The target is a PLAT domain-containing protein from Polaribacter.

Target sequence: MKLKIIFLVSLLAFLGCSETTETTLELCNECVIIDNNLYNKTATTGYNISNAVLNGDLLTVNIAASGCDGNSWSATLVDANLILESNPTQRNIKINFVNKEACLAVWSKDFTFNISHLKESNTTILLNLYGWDSQIQY

Starting nanobody (both chains numbered sequentially): QVQLQESGGGLVQAGGSLRLSCAVSGIIFSLSWMYWYRQAPGKQRELVAIILSGGRAGYADSAKGRFTISRDNTKNTVYLQMDNLKPEDTAVYYCNAVRKPYDYWGQGTQVTVSS

Folding the sequences together gives this model.
Amino acid sequence: MKLKIIFLVSLLAFLGCSETTETTLELCNECVIIDNNLYNKTATTGYNISNAVLNGDLLTVNIAASGCDGNSWSATLVDANLILESNPTQRNIKINFVNKEACLAVWSKDFTFNISHLKESNTTILLNLYGWDSQIQY
Amino acid sequence: QVQLQESGGGLVQAGGSLRLSCAVSGIIFSLSWMYWYRQAPGKQRELVAIILSGGRAGYADSAKGRFTISRDNTKNTVYLQMDNLKPEDTAVYYCNAVRKPYDYWGQGTQVTVSS
């Protein structure tokens, strides 16, 4: 009785821990989230930004990474929810990139984000995309 | 090997000033975007200031009017001049260098502002 109870409790605790940890944060693909905590937690490794082009409200970012074909990749644009004091004002944005592909070939893929929610007026702002070497005027 | 070394932290009374420095080696500093972050005990790391490769600066609300970020590309160094310091500015201050596809962090320097 005593030994079986200890054994069952140990197995349950072990299984419970292994199922709930290490879940990759699943976010919407090609969406924009304004969240400072998420921005700070978002990893910047595992991909490279090859190009970023703004056309109206649509920001297209080309992401390169290792993978099988890139078709299962997911990318979310995360805004830091900070308006940096300057003229024009600045906002910081970062890609949350999810890649579950295990192949070693390098692929690239475009992700398009509607950034209209990042400004509330027609005043020009500058966007600082983490991992990109130019400011984006919006 | 890339190295970021912060210096200039310490203990200062409220209303005082400190100048932080971050010496950078192992990358092309003039092409890097430079950041100062800080982290107080029990809080998340927060951005204080940014200076881009072209020299454009930006400041968080908490830093505006009191802190000045600058860079010297001949010395591969970024600075944070902190004036009119308040106890709320007490934190470990981190230097961060971004040059795609990589980012690099210093080990931090403690700033303590006593009332």

All structures and binding effects here are computed estimates that only experiments could confirm.

## Trial 1

Q: How do the binder mutations A57L and Y59F, in CDR2, affect the starting design?

A: They are predicted to impair binding, so the start remains the parent sequence, the best design so far. Originally, A57 and Y59 hydrogen-bond through their backbones to target Q90 and E85, respectively. The variant has no reliable pose, leaving the cause unclear.

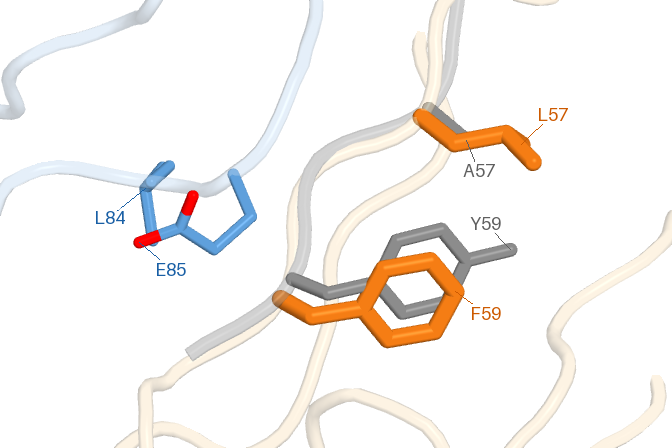
A57L and Y59F near target L84 and E85, with old side chains gray, new ones orange and target residues blue. In every panel, a dashed line is a polar contact in that particular model; only those that persist from model to model count as bonds in the text.

## Trial 2

Q: What follows from G54N in CDR2 with K100G in CDR3?

A: The modelled interaction gets stronger, and both mutations are kept. Position 54 has no steady contact before or after. K100 lay against target G131 and W132, whereas glycine only grazes G131. Shedding a long, charged side chain may suit this loop, but neither mutation is tested alone.

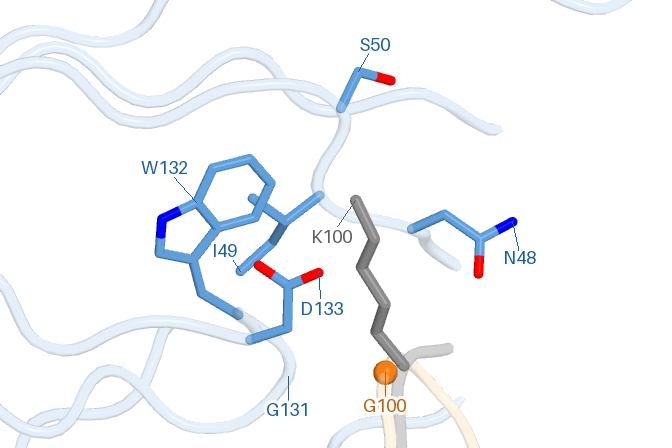
K100G near target G131, W132 and D133.

## Trial 3

Q: What happens with V98P and G100R, both in CDR3?

A: The variant is predicted to bind much more weakly and is discarded. V98 rested on target Y130, and G100 brushed target G131. No dependable pose emerges, though proline could distort the loop and arginine could crowd it.

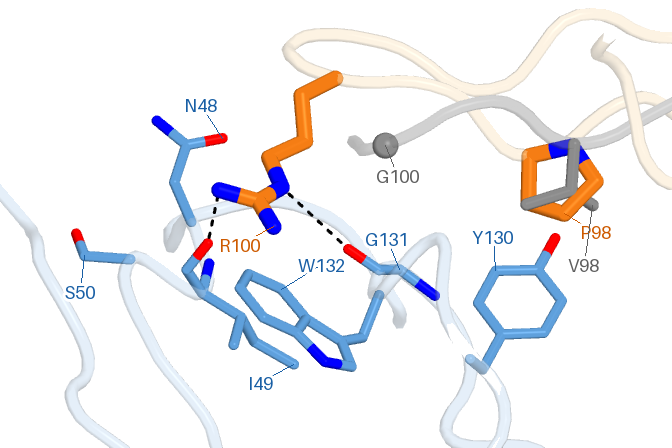
V98P and G100R near target Y130, G131 and W132.

## Trial 4

Q: How does G58A in CDR2 fare alongside G100D?

A: The pair scores far below the parent sequence in the prediction and is dropped. G58 lightly touched target L84, E85, S86 and Q90, while G100 skimmed target G131. Either site may lack room for a side chain, but the variant's placement is too uncertain to tell.

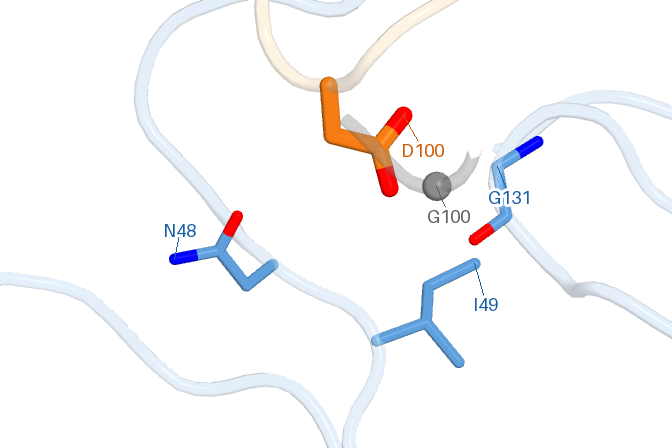
G100D laid onto the earlier design's pose, near target N48, I49 and G131.

## Trial 5

Q: What if G58A is paired with V98Q?

A: Predicted binding is greatly impaired, and the parent sequence stays. No trustworthy pose is found. Alanine adds a methyl group beside the target's L84–S86 stretch, and polar glutamine replaces a hydrophobic partner of target Y130. Either could be responsible.

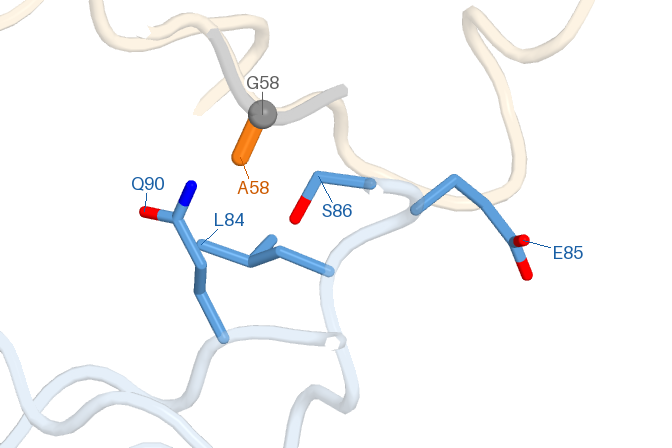
G58A near target L84, E85, S86 and Q90.

## Trial 6

Q: What does L52P do in CDR2?

A: It is predicted to improve binding greatly and joins the parent sequence. Proline sits against target Q135 as leucine did, but its neighbors' contacts shift. Binder I50 now meets target N128, and binder N54 hydrogen-bonds to target Q135. Binder R56 gives up its contacts with target L126 and Q135 and gains a backbone hydrogen bond to target Q90. Proline's constrained backbone may hold CDR2 in a better-fitting shape.

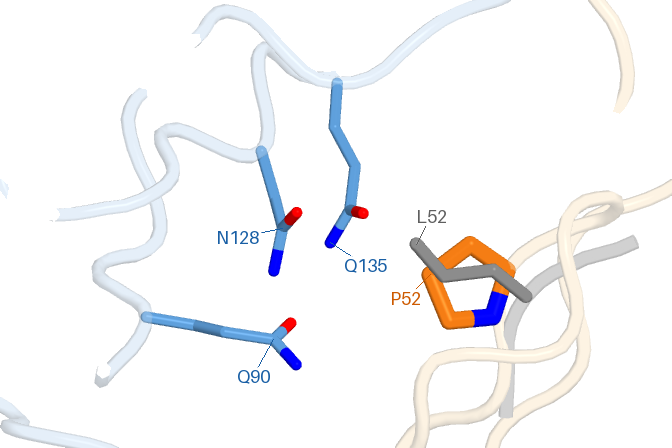
L52P near target Q90, N128 and Q135.

## Trial 7

Q: How does P101Y in CDR3 affect the design?

A: The modelled interaction gets weaker, so proline stays. Tyrosine preserves the packing against target N48 and adds a hydrogen bond to the backbone of target I49. The contacts do not explain the decline; proline's rigidity may matter more than the added bond.

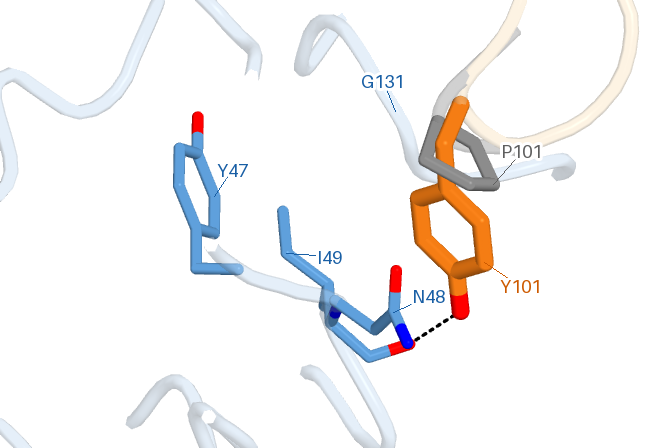
P101Y near target Y47, N48, I49 and G131.

## Trial 8

Q: What comes of combining A57Q and Y59L?

A: The prediction scores this variant below the parent sequence, which is retained. Both positions keep their backbone hydrogen bonds, to target Q90 and E85. Binder R56 even gains packing on target L126 and a hydrogen bond to the backbone of target N87. These contacts leave the loss unexplained.

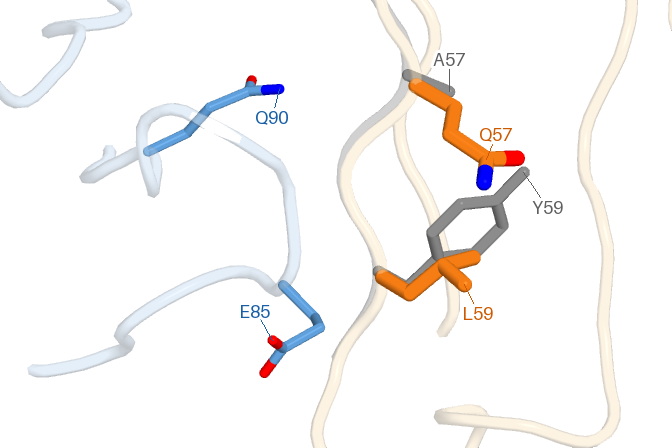
A57Q and Y59L near target E85 and Q90.

## Trial 9

Q: What is the effect of N96H with D103E in CDR3?

A: The nanobody is predicted to bind more tightly, and both mutations carry forward. N96 has no steady contact in the parent sequence, whereas histidine hydrogen-bonds to target Y130. Glutamate maintains aspartate's hydrogen bond to that tyrosine, and binder Y35 now packs against it. Surrounding Y130 more fully plausibly helps, though the credit cannot be divided.

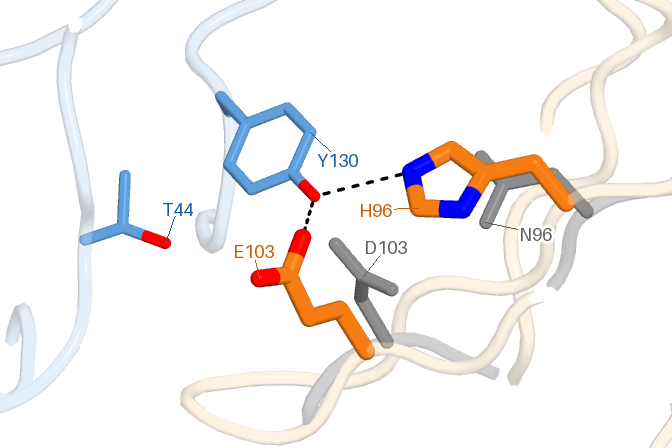
N96H and D103E near target T44 and Y130.

## Trial 10

Q: How does W33F in CDR1 fare with the reversion H96N?

A: Together they are predicted to impair binding, and neither is adopted. Like tryptophan, phenylalanine covers target N128, D133, S134 and Q135. Asparagine loses histidine's hydrogen bond and only grazes target Y130. That loss or the smaller ring at 33 may outweigh new hydrogen bonds from binder S53 and G100 to target D133.

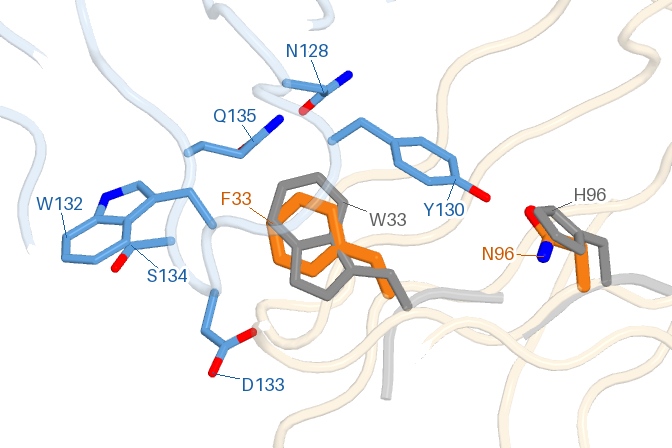
W33F and H96N near target N128, Y130, D133, S134 and Q135.

## Trial 11

Q: What does G58Q do on its own?

A: The modelled interaction gets far weaker, with no credible pose, so glycine remains. G58 lies close to target L84, E85, S86 and Q90. Together with the alanine variants, this suggests that a side chain here obstructs the approach or disturbs a backbone shape that needs glycine.

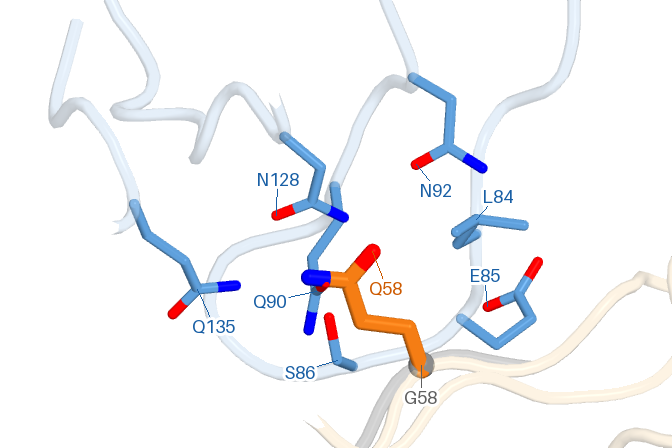
G58Q laid onto the earlier design's pose, near target L84, E85, S86 and Q90.

## Trial 12

Q: How does W33Y compare with the parent sequence?

A: Predicted binding is essentially unchanged, and tryptophan is retained. Tyrosine still lies against target N128 and D133, trading packing on target S134 and Q135 for hydrogen bonds to N128 and the Q135 backbone. Binder G100 also gains a backbone hydrogen bond to target D133. The polar contacts may offset the smaller ring.

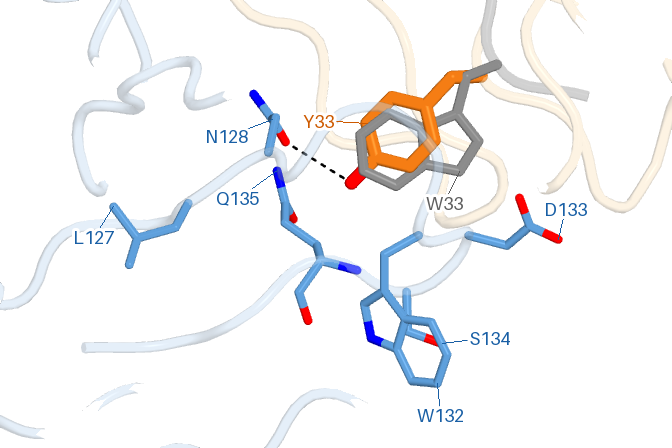
W33Y near target N128, D133, S134 and Q135.

## Trial 13

Q: What results from I50V and S53D in CDR2?

A: The pair is predicted to bind far more weakly and is set aside. I50 rested against target N128, and S53 brushed target D133. Valine might leave a gap and aspartate might repel D133, but without a reliable pose both ideas are conjecture.

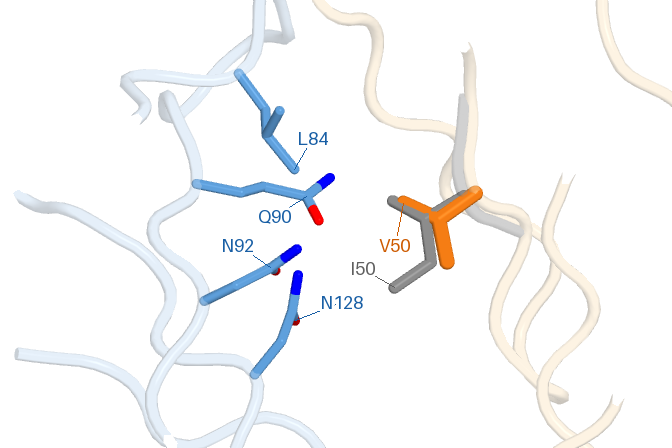
I50V laid onto the earlier design's pose, near target L84, Q90, N92 and N128.

## Trial 14

Q: What happens when S53G accompanies G58Q?

A: The computed result scores far below the parent sequence, which stands. Glycine removes the serine side chain near target D133, and the pose is again unresolved. G58Q alone causes a large decline, so little can be inferred about S53G.

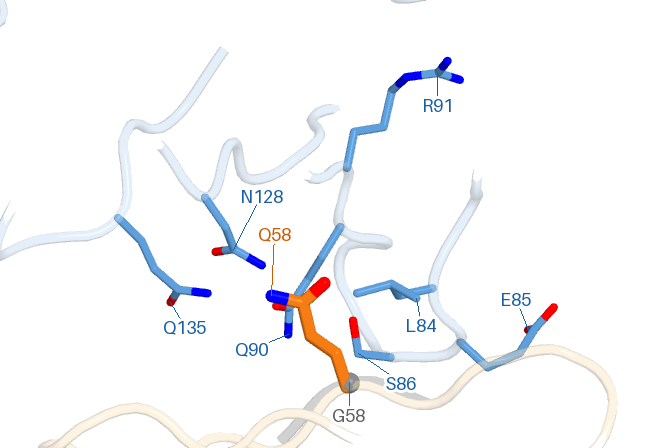
G58Q laid onto the earlier design's pose, near target L84, E85, S86 and Q90.

## Trial 15

Q: How do R56H and G100L affect the interaction?

A: It gets weaker in the model, so neither is kept. H56 retains the backbone hydrogen bond to target Q90, adds one to target Q135 and packs against target L126. L100 spreads across target G131, W132 and D133. However, binder Y35, L47 and N54 lose their respective contacts with target Y130, L82 and Q135, suggesting that local gains compromise the wider fit.

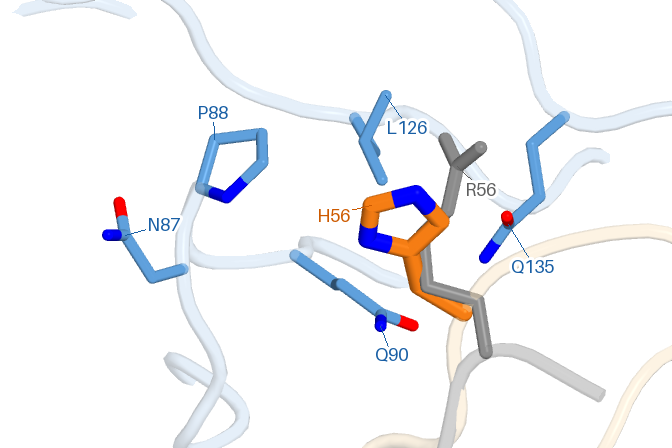
R56H near target Q90, L126 and Q135.

## Trial 16

Q: What does W33Y do in combination with G100N?

A: The combination is predicted to impair binding and is not retained. Y33 again hydrogen-bonds to target N128 and Q135. Where glycine only skimmed target G131, asparagine packs against it and hydrogen-bonds to the target I49 backbone and, through its own backbone, to target D133. Binder E103 gains a hydrogen bond to target T44, while binder L47 loses target L82. Since W33Y alone is roughly neutral, G100N is the likelier cause.

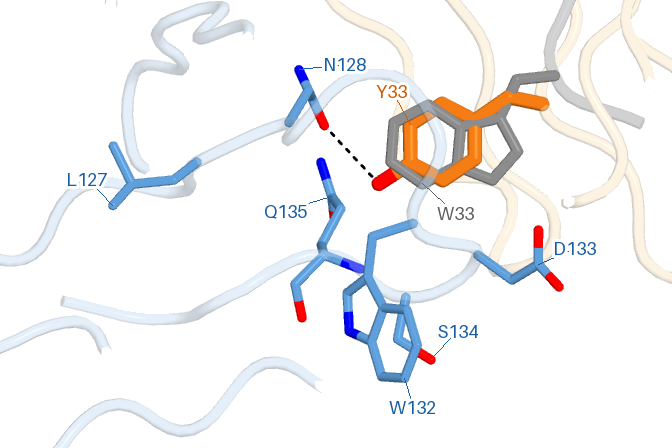
W33Y near target N128, D133, S134 and Q135.

## Trial 17

Q: What is the effect of A57T?

A: The variant is predicted to bind more weakly, so alanine stays. Threonine keeps the backbone hydrogen bond to target Q90, but binder R56 loses its own, and binder Y35 no longer packs against target Y130. As with leucine and glutamine here, extra bulk may unsettle CDR2.

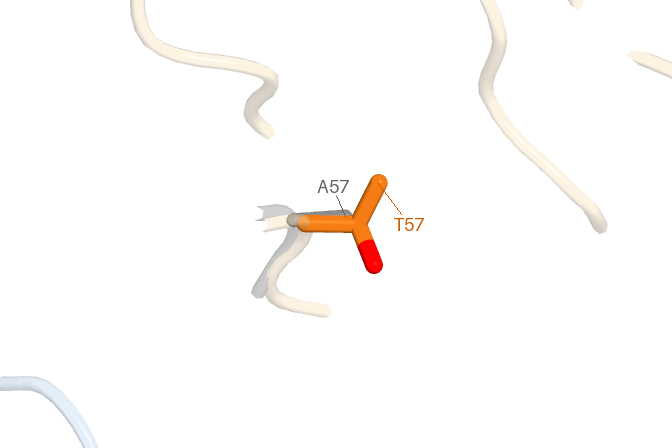
A57T, with no target residue close enough to be drawn.

## What the predictions favor

The best design comes from trial 9 and carries L52P, G54N, N96H, K100G and D103E. It is predicted to bind far more tightly than the start, with a confidently modelled interface.

Final sequence: QVQLQESGGGLVQAGGSLRLSCAVSGIIFSLSWMYWYRQAPGKQRELVAIIPSNGRAGYADSAKGRFTISRDNTKNTVYLQMDNLKPEDTAVYYCHAVRGPYEYWGQGTQVTVSS

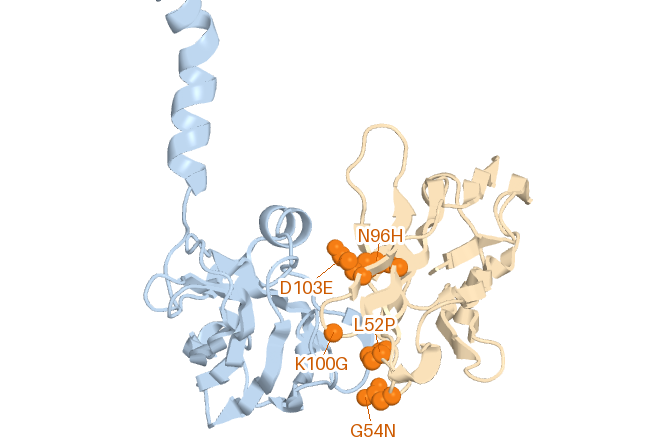
The final complex, with the target pale blue, the binder pale orange and side chains that differ from the start as orange spheres.

The predictions favor surrounding target Y130 with packing partners, binder Y35 and V98, and hydrogen-bonding partners, binder H96 and E103. The target's N128 and D133–Q135 patch suits an aromatic residue at binder position 33, either tryptophan or tyrosine.

In CDR2, proline at 52 is the clearest gain, accompanied by binder I50 against target N128 and binder N54 bonded to target Q135. The backbone of binder R56, A57 and Y59 engages target Q90 and E85, with small alanine preferred at 57 and glycine at 58. Nearby, hydrophobic binder L47 covers target L82 and L84. In CDR3, glycine appears best at 100, and proline is preferred to tyrosine at 101, against target N48.

Above all, the predictions argue against a side chain at binder position 58, and also against bulk at 57 or, less certainly, at 100. Extra contacts alone do not ensure tighter predicted binding.